# Design review: a minibinder against a DUF1801 domain-containing protein

The target is a DUF1801 domain-containing protein from unclassified Pedobacter.

Target sequence: MKTDLVEIFQTLKASLYSYQTRGYSVHRDSDTAYELYSEKNRMFNGKEITEFFFSGLYVEDGKVMLKFNATDFKPTDQDLVVFDDHTRGFVLANLDKKKQQDIATFVEIVHAHFKKNKWV

Starting binder, 74 residues: MSIEEVVEELIDIFLNGIGDFFEIVEILEGLSEEEMDEILRRLKDRGLNFIYQVIKILVEVVRRRRRRREERQQ

This is the structural model for those sequences.
């Protein structure tokens, strides 16, 4: 069976959607992108920040990319893709039940990290 | 399982089952188009706006799967 990137994107968007009630706002919401930011004012590296990236979901280059702000985060799992110094996540060409559950659990872990640091 | 029982099951999974949207999709896969529409109507009528939107997304996932299966059978 061929992978349906739209199906993968929509399934993962559903996993992120409820976080809009948990302190995040939507900055992008299109057929190919869904982004959540915290709007809580906080100090970061001596600067006041009013927008702080939480997670982004994208369809690009034949894959689904799910990114998280991993600033000061030490993840326990080995399956994370490194996008840059502060951004970790997943690059998916397919999605099964176990992977979706692992991702949803990881979203909760990142959210708990945000709460602990008072970024949300 | 009645439509109301399905609605209650979906609400329970959403509130208590972190990341188990595959179970929701499996439940939805077993429903007719009319039954899925009725579930969405009941969720909206209860004022469960975020659950409604999530289930609506997952209904579209199911509908897309059905269309793709129909295309392969031609």
């Amino acid at each position: 069976m061929k992978t349906d990137l739209v199906e993968i994107f929509q399934t993962l968007k559903a996993s992120l959607y409820s976080y809009q009630t948990r302190g995040y706002s939507v900055h992008r919401d299109s057929d190919t992108a869904y982004e959540l930011y915290s709007e809580k004012n906080r100090m970061f590296n001596g600067k006041e920040i009013t927008e702080f990236f939480f997670s982004g979901l994208y369809v690009e280059d034949g894959k689904v990319m799910l990114k998280f702000n991993a600033t000061d985060f030490k993840p326990t799992d080995q399956d994370l893709v490194v996008f840059d110094d502060h951004t970790r996540g997943f690059v998916l060409a397919n999605l099964d039940k176990k992977k979706q559950q692992d991702i949803a659990t990881f979203v909760e872990i990142v959210h708990a990290h945000f709460k602990k640091n008072k970024w949300v | 399982m009645s439509i109301e029982e399905v609605v209650e099951e979906l609400i329970d999974i959403f509130l208590n089952g972190i990341g188990d949207f595959f179970e929701i999709v499996e439940i939805l896969e077993g429903l007719s188009e009319e039954e899925m529409d009725e579930i969405l109507r009941r969720l909206k009528d209860r004022g469960l706006n975020f659950i409604y939107q999530v289930i609506k997304i997952l209904v579209e996932v199911v509908r897309r799967r059905r269309r793709r299966r129909e295309e392969r059978q031609q």

All structures and binding outcomes here are computed estimates taken from predicted interfaces; nothing has been measured.

## Trial 1: Q53Y, I57H, V61Y

The first candidate makes three changes in helix 4 of the binder: Gln53 to Tyr, Ile57 to His and Val61 to Tyr. It comes out behind the baseline, here the starting design, in the prediction. Neither model places the binder on the target with any confidence, so there are no reliable contacts to compare. One possible reason is that histidine is more polar than isoleucine and gives up greasy surface, but the three changes cannot be separated. The baseline remains the starting design.

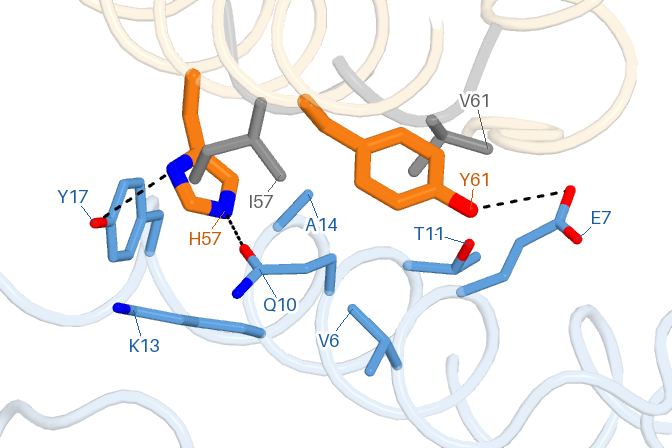
Close-up of I57H and V61Y near the target's Val6, Glu7, Gln10, Thr11, Lys13, Ala14 and Tyr17, with the old side chains in gray, the new ones in orange and the target's residues in blue. In every panel, a dashed line is a polar contact in that particular model; some don't hold up in repeat predictions, and the text doesn't count them.

## Trial 2: Q53Y

This candidate carries only the helix 4 change from Gln53 to Tyr. Predicted binding is essentially unchanged. The binder's position on the target is still uncertain in both models, so the contacts cannot say why a large aromatic ring does as well as an amide here. Since this change is nearly neutral alone, the drop in the previous trial more likely involves I57H, V61Y or the combination. The candidate is not carried forward.

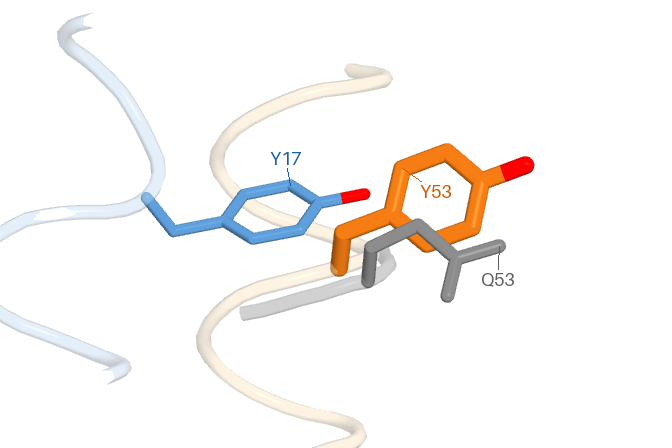
Close-up of Q53Y beside the target's Tyr17.

## Trial 3: I57N, R64Y

Two helix 4 residues change together: Ile57 becomes Asn and Arg64 becomes Tyr. The pair is expected to reduce affinity relative to the baseline, which is still the starting design. Again neither model gives a trustworthy placement. Asparagine replaces a greasy side chain with a polar one, and tyrosine removes a positive charge; either loss could matter, but this trial cannot tell them apart. Both changes are dropped.

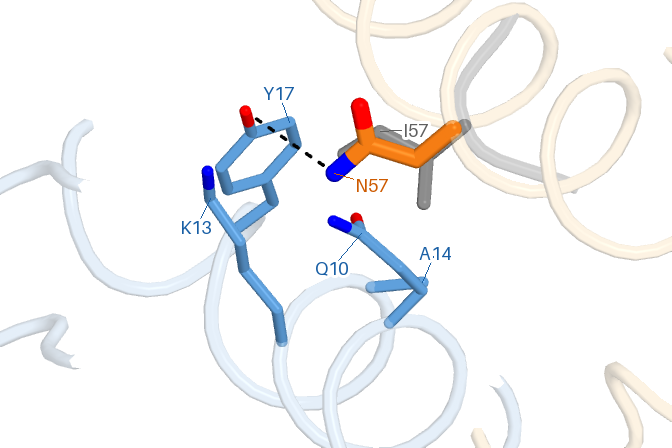
Close-up of I57N near the target's Gln10, Lys13, Ala14 and Tyr17.

## Trial 4: F50L

Phe50, near the start of helix 4, becomes Leu. Computed binding goes up, and the candidate becomes the new baseline. Where the Phe50 model had no dependable placement, Leu50 now rests against the target's Tyr17 and Ser18. Leucine keeps the greasy character of phenylalanine in a smaller side chain, which may fit this part of the target more easily. As the only change, F50L can be credited with the gain.

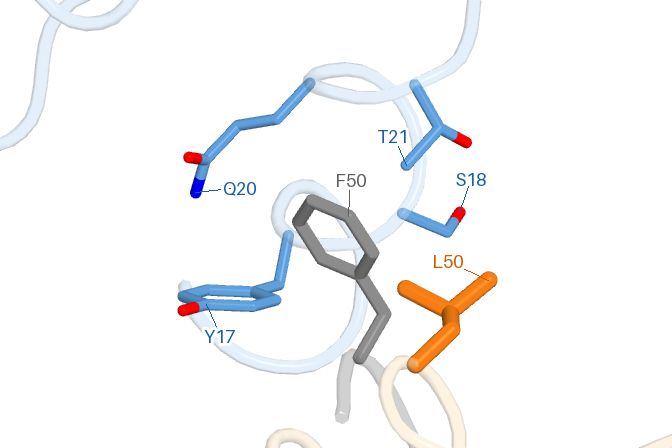
Close-up of F50L near the target's Tyr17, Ser18, Gln20 and Thr21.

## Trial 5: I57H, E60N, R65K

Three more helix 4 positions change: Ile57 to His, Glu60 to Asn and Arg65 to Lys. The candidate falls behind the baseline in the prediction. In the baseline, Ile57 lies against the target's Gln10, Lys13, Ala14 and Tyr17, Glu60 only grazes Gln10, and Arg65 forms a salt bridge with Glu7. With the changes, the model no longer settles on a reliable placement. The loss of Ile57's greasy surface is a plausible contributor, but lysine keeps the positive charge at 65, so charge alone does not explain the result. The F50L design remains the baseline.

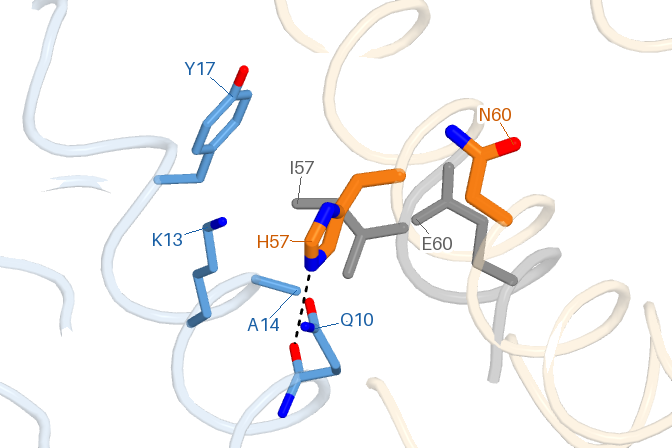
Close-up of I57H and E60N near the target's Gln10, Lys13, Ala14 and Tyr17.

## Trial 6: G19S, D20Q, R65H

This candidate changes two neighbors in the binder's loop before helix 2, Gly19 to Ser and Asp20 to Gln, along with Arg65 to His in helix 4. Predicted binding is much weaker. In the baseline, Gly19 lightly meets the target's Gln100, Gln101 and Ala104, Asp20 lightly meets Lys97, Gln100 and Gln101, and Arg65 pairs with Glu7. None of these contacts can be relied on afterward. The changes at 20 and 65 both weaken or remove a charge that suits the oppositely charged target residue nearby, which may be part of the reason. The three effects remain entangled, and the baseline does not move.

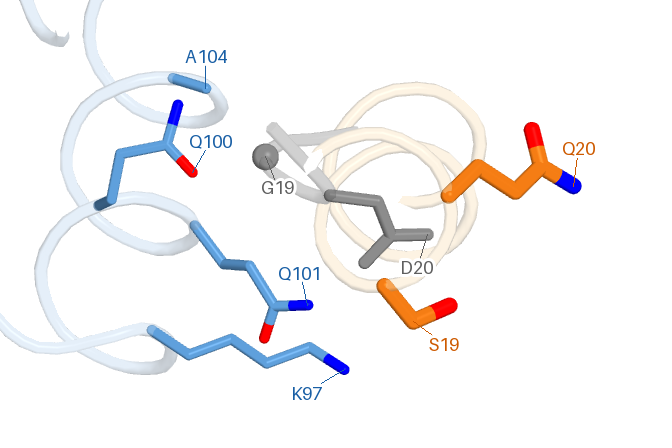
Close-up of G19S and D20Q, laid onto the earlier design's pose, near the target's Lys97, Gln100, Gln101 and Ala104.

## Trial 7: N49K, L50I, R72E

Three helix 4 changes arrive together: Asn49 to Lys, Leu50 to Ile and Arg72 to Glu. The candidate comes out far ahead in the prediction, and all three are carried into the new baseline. Ile50 keeps the contacts with the target's Tyr17 and Ser18 and adds Thr21. Positions 49 and 72 have no lasting contact with the target before or after. Elsewhere, the backbone of Gly19 gains a hydrogen bond to Ser15, and Arg68 gains a salt bridge with Glu7. The extra greasy contact at 50 may help, but the gain belongs to the set, not to any one change.

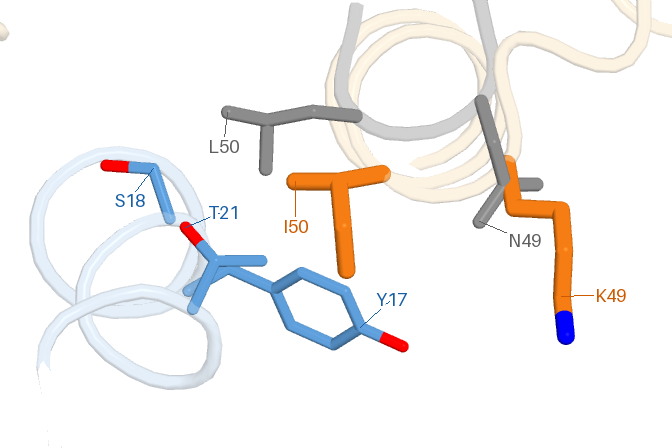
Close-up of L50I and N49K near the target's Tyr17, Ser18 and Thr21.

## Trial 8: E29M, Q53D, R65I

Glu29 in helix 2 becomes Met, while Gln53 and Arg65 in helix 4 become Asp and Ile. Predicted binding is reduced. Residue 29 is away from the target in both models. Asp53 stays against the target's Tyr17 and adds a hydrogen bond to it, whereas Ile65 still touches Glu7 but loses the salt bridge. Phe22 gains contacts with Met1 and Asp96, while the Gly19 backbone bond to Ser15 and Arg68's contact with Asp4 disappear. The lost charge pairing at 65 is a reasonable suspect, though not an isolated one. The baseline is unchanged.

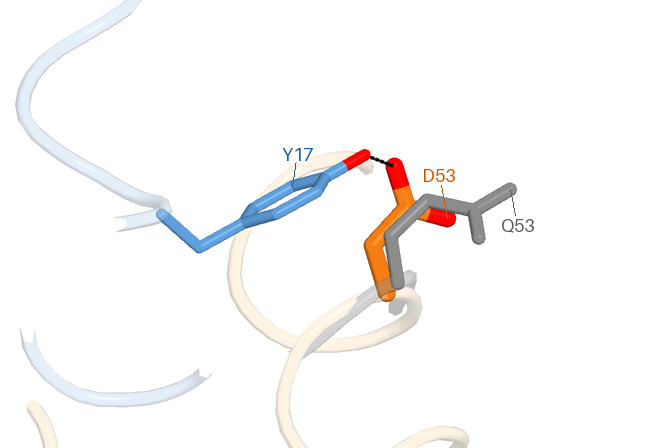
Close-up of Q53D beside the target's Tyr17.

## Trial 9: L15Y

Leu15, in helix 1, becomes Tyr. Computed binding drops sharply. Neither side chain makes a lasting contact with the target, so the cause is indirect. The model loses the hydrogen bond from Gly19's backbone to the target's Ser15, while Phe22 gains a contact with Asp96. Tyrosine is larger and more polar than leucine, and may disturb the binder itself, but the contacts do not prove it. The change is left behind.

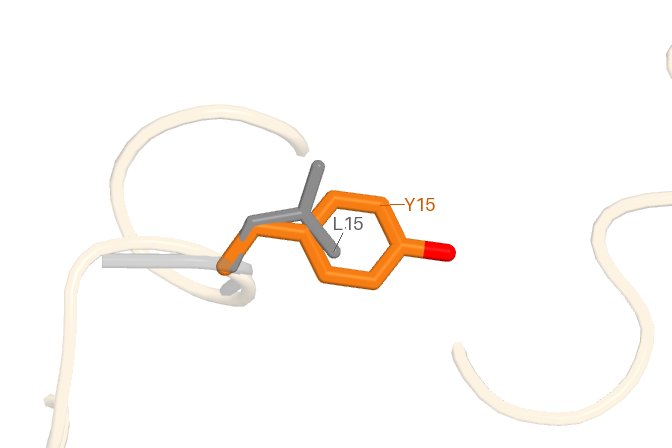
Close-up of L15Y, with no target residue close enough to be drawn.

## Trial 10: F14S, R65V, R68H

Phe14 in helix 1 becomes Ser, and two helix 4 arginines change, Arg65 to Val and Arg68 to His. The result is a large predicted loss of affinity. In the baseline, Phe14 sits against the target's Ser18, Arg65 pairs with Glu7, and Arg68 forms salt bridges with Asp4 and Glu7. The candidate has no dependable placement. Weakening the positive charge opposite two acidic target residues is a likely contributor, but the loss of Phe14's aromatic ring comes at the same time. None of the three is kept.

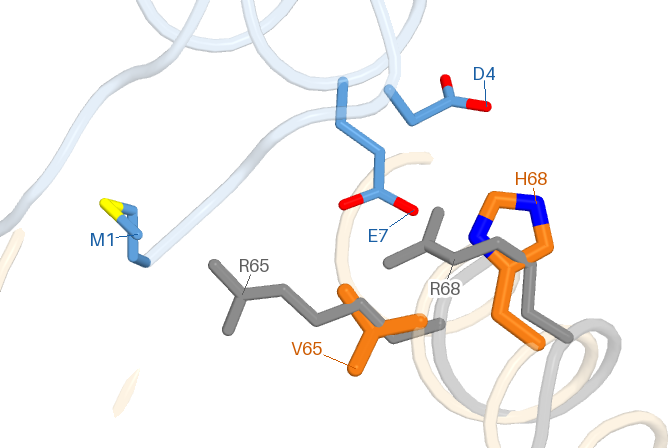
Close-up of R68H and R65V near the target's Met1, Asp4 and Glu7.

## Trial 11: L58I

Leu58, in the middle of helix 4, becomes Ile. This candidate is predicted to bind far less well than the baseline. Both side chains touch the target's Ala14, and they match in size and greasiness, so that contact does not account for the drop. The hydrogen bond between Gly19's backbone and the target's Ser15 is lost as well. The different branching of isoleucine may matter, but the contacts leave most of the effect unexplained. Leu58 stays in the baseline.

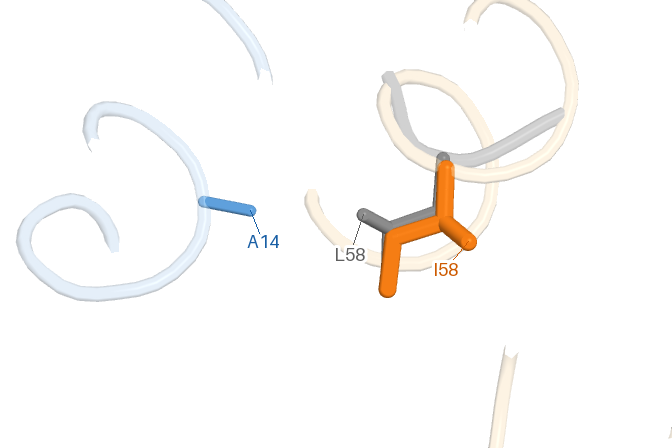
Close-up of L58I beside the target's Ala14.

## Trial 12: L58P, E72A

Here Leu58 becomes Pro and Glu72, near the end of helix 4, becomes Ala. Predicted binding is strongly reduced. Pro58 loses the contact with the target's Ala14, while residue 72 touches nothing lasting in either model. Phe21 gains Lys2 and Thr11 but loses Ser15, Phe22 gains Lys2, Ile50 loses Tyr17, and the Gly19 backbone bond to Ser15 goes. Proline commonly disrupts helices, which would fit this wide rearrangement, although E72A is present too. The baseline still holds Leu58 and Glu72.

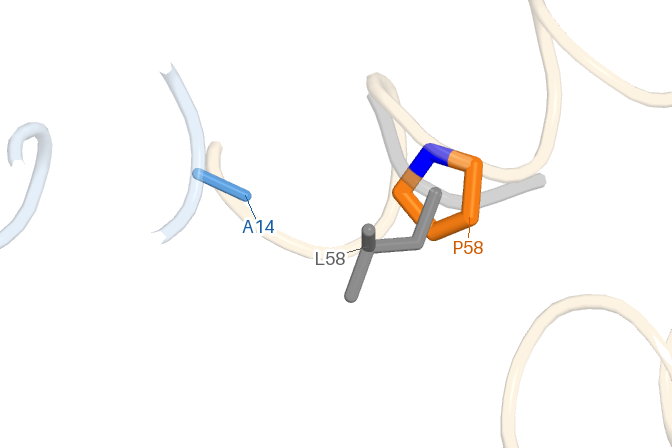
Close-up of L58P beside the target's Ala14.

## Trial 13: F22L, Q53L

Phe22 in helix 2 and Gln53 in helix 4 both become Leu. The pair is expected to reduce affinity by a wide margin. Phe22 lies against the target's Lys97 in the baseline. Leu22 touches more of the target: Thr11, Leu95, Asp96, Lys97 and Gln100, with a backbone hydrogen bond to Gln100. Leu53 keeps its contact with Tyr17. Against that, the Gly19 backbone bond to Ser15 and the Arg68 salt bridge with Glu7 are lost. The loss of that charge pairing may contribute, but the contact changes as a whole do not settle the matter. Neither change is adopted.

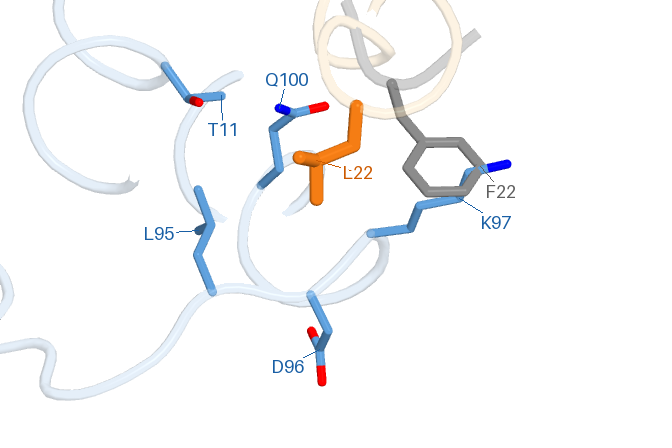
Close-up of F22L near the target's Thr11, Leu95, Asp96, Lys97 and Gln100.

## Trial 14: I18D, I57P, R64K

Ile18 in the loop before helix 2 becomes Asp, and in helix 4 Ile57 becomes Pro and Arg64 becomes Lys. The candidate lands far behind in the prediction. Ile18 lightly meets the target's Gln101, Ala104, Thr105 and Glu108 in the baseline, Ile57 covers Gln10, Lys13, Ala14 and Tyr17, and Arg64 pairs with Asp4 and touches Val6. After the changes, no placement is reliable. A proline within helix 4 is a plausible source of disruption, but the other two changes cannot be cleared. The baseline is unaltered.

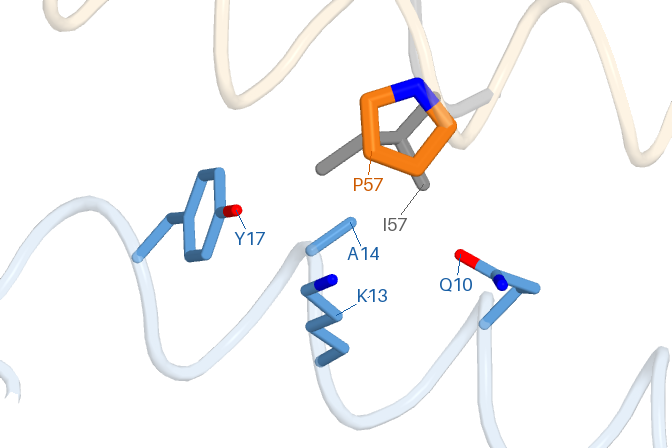
Close-up of I57P near the target's Gln10, Lys13, Ala14 and Tyr17.

## Trial 15: G19K, Q53E

Gly19 in the loop becomes Lys, and Gln53 in helix 4 becomes Glu. Predicted binding is far weaker. Residue 19's backbone hydrogen bond moves from the target's Ser15 to Gln100, while Glu53 stays against Tyr17. Ile18 gains Thr105, Asp20 gains a salt bridge with Lys97, Phe22 gains Leu95, and Phe14 loses Ser18. The long side chain replacing glycine may force the loop to shift, though the new contacts look favorable and do not explain so large a loss. Both changes are set aside.

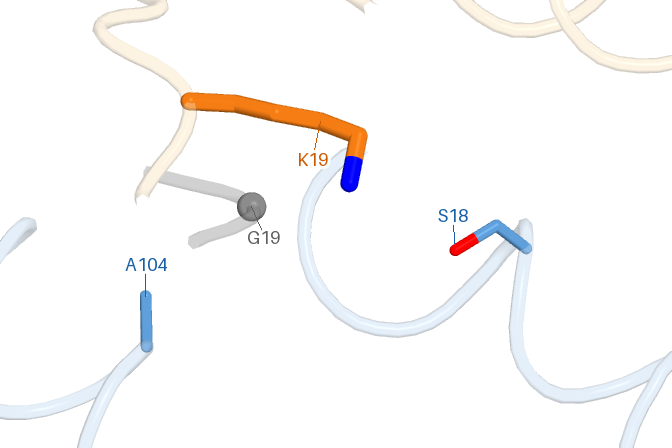
Close-up of G19K near the target's Ser18 and Ala104.

## Trial 16: G19Y, F21Q

Gly19 becomes Tyr, and Phe21, at the start of helix 2, becomes Gln. The candidate ranks behind the baseline in predicted binding. Tyr19's side chain hydrogen-bonds to the backbone of the target's Ala14, replacing the bond that Gly19's backbone made to Ser15. Phe21 lies against Ala14 and Ser15; Gln21 keeps Ala14 and forms hydrogen bonds to Ser15 and Gln100. Those polar contacts may not repay the loss of Phe21's greasy aromatic surface, but the two changes are not separated. Gly19 and Phe21 remain in the baseline.

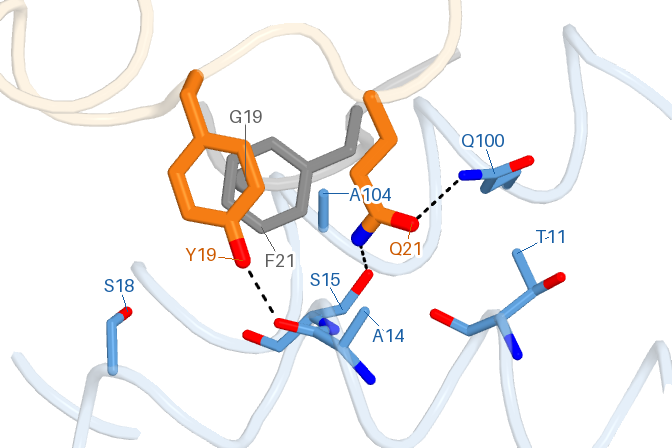
Close-up of F21Q and G19Y near the target's Thr11, Ala14, Ser15, Ser18, Gln100 and Ala104.

## Trial 17: E72D

Glu72, near the end of helix 4, becomes Asp. Predicted binding is about the same. Neither side chain has a lasting contact with the target, and both are acidic, which probably explains why the swap matters so little. The baseline keeps Glu72.

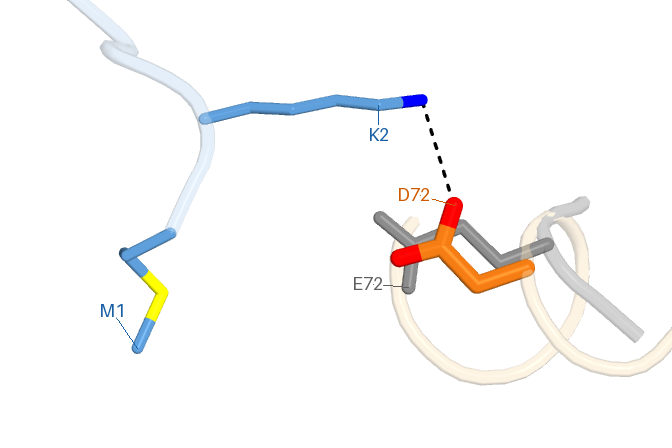
Close-up of E72D near the target's Met1 and Lys2.

## Trial 18: I18L, V61M

Ile18 in the loop before helix 2 becomes Leu, and Val61 in helix 4 becomes Met. Predicted binding is improved, and both changes enter the baseline. Leu18 now rests firmly against the target's Ala104 and Thr105, where Ile18 made only light contact. Met61 keeps Val61's contacts with Glu7 and Gln10. Asp20 gains a salt bridge with Lys97, Phe21 gains Thr11 and Phe22 gains Lys2. In exchange, Phe14 loses Ser18, Ile57 loses Ala14, and the Gly19 backbone bond to Ser15 disappears. The firmer greasy contact at 18 may help, but the two changes share the credit.

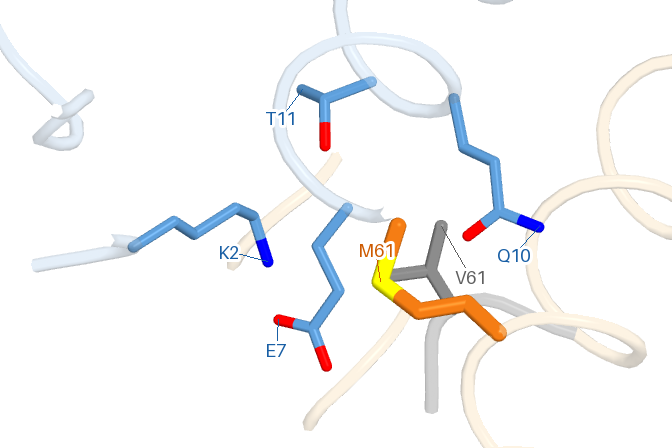
Close-up of V61M near the target's Lys2, Glu7, Gln10 and Thr11.

## The best design

The overall best is the candidate from trial 18. It differs from the starting design by I18L, N49K, F50I, V61M and R72E, and its predicted binding is far stronger. Its modelled placement on the target is also confident, unlike that of the start.

Final binder: MSIEEVVEELIDIFLNGLGDFFEIVEILEGLSEEEMDEILRRLKDRGLKIIYQVIKILVEMVRRRRRRREEEQQ

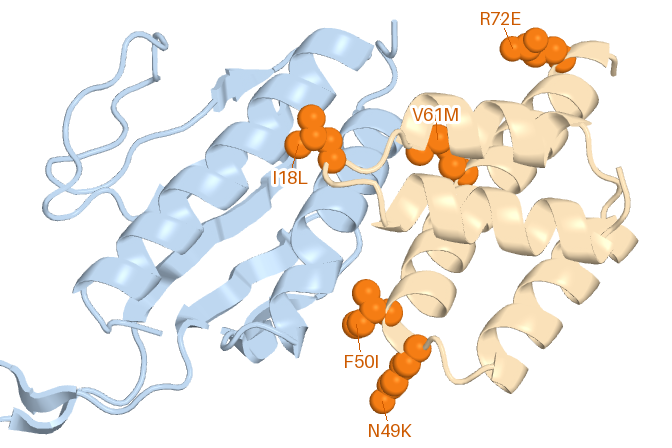
The whole final complex, with the target in pale blue, the binder in pale orange and the side chains that differ from the start as orange spheres.

## What this target wants from a binder

The predictions favor a greasy strip on helix 4 facing the target's first helical stretch. Position 50 wants a compact greasy side chain against Tyr17, Ser18 and Thr21: leucine beats phenylalanine on its own, and isoleucine arrives in a stronger set. Ile57 covers Gln10, Lys13 and Tyr17, and His, Asn and Pro there appear only in losing combinations. Leu58 is best left alone, since even isoleucine costs much predicted affinity. Met61 suits Glu7 and Gln10, although its gain is shared with Leu18.

Farther along the helix, Arg64 and Arg68 pair with the target's Asp4, and Arg65 with Glu7. Keeping these arginines is the safer choice: every candidate that alters one falls behind, though always with other changes present.

From the loop into helix 2, the predictions favor a greasy Leu18 against Ala104 and Thr105, an acidic Asp20 for Lys97, and aromatic Phe21 and Phe22 over the surface from Lys2 and Thr11 to Gln100. Gly19 is worth keeping, as Ser, Lys and Tyr all sit in losing combinations. Its backbone bond to Ser15 is not essential, however, because the best design lacks it.

Avoid proline within helix 4 and a bulky tyrosine at 15. Position 53 tolerates tyrosine in the starting design, but Asp, Leu and Glu there come only with losing sets. Above all, a longer list of contacts does not guarantee a better prediction, as F22L with Q53L shows.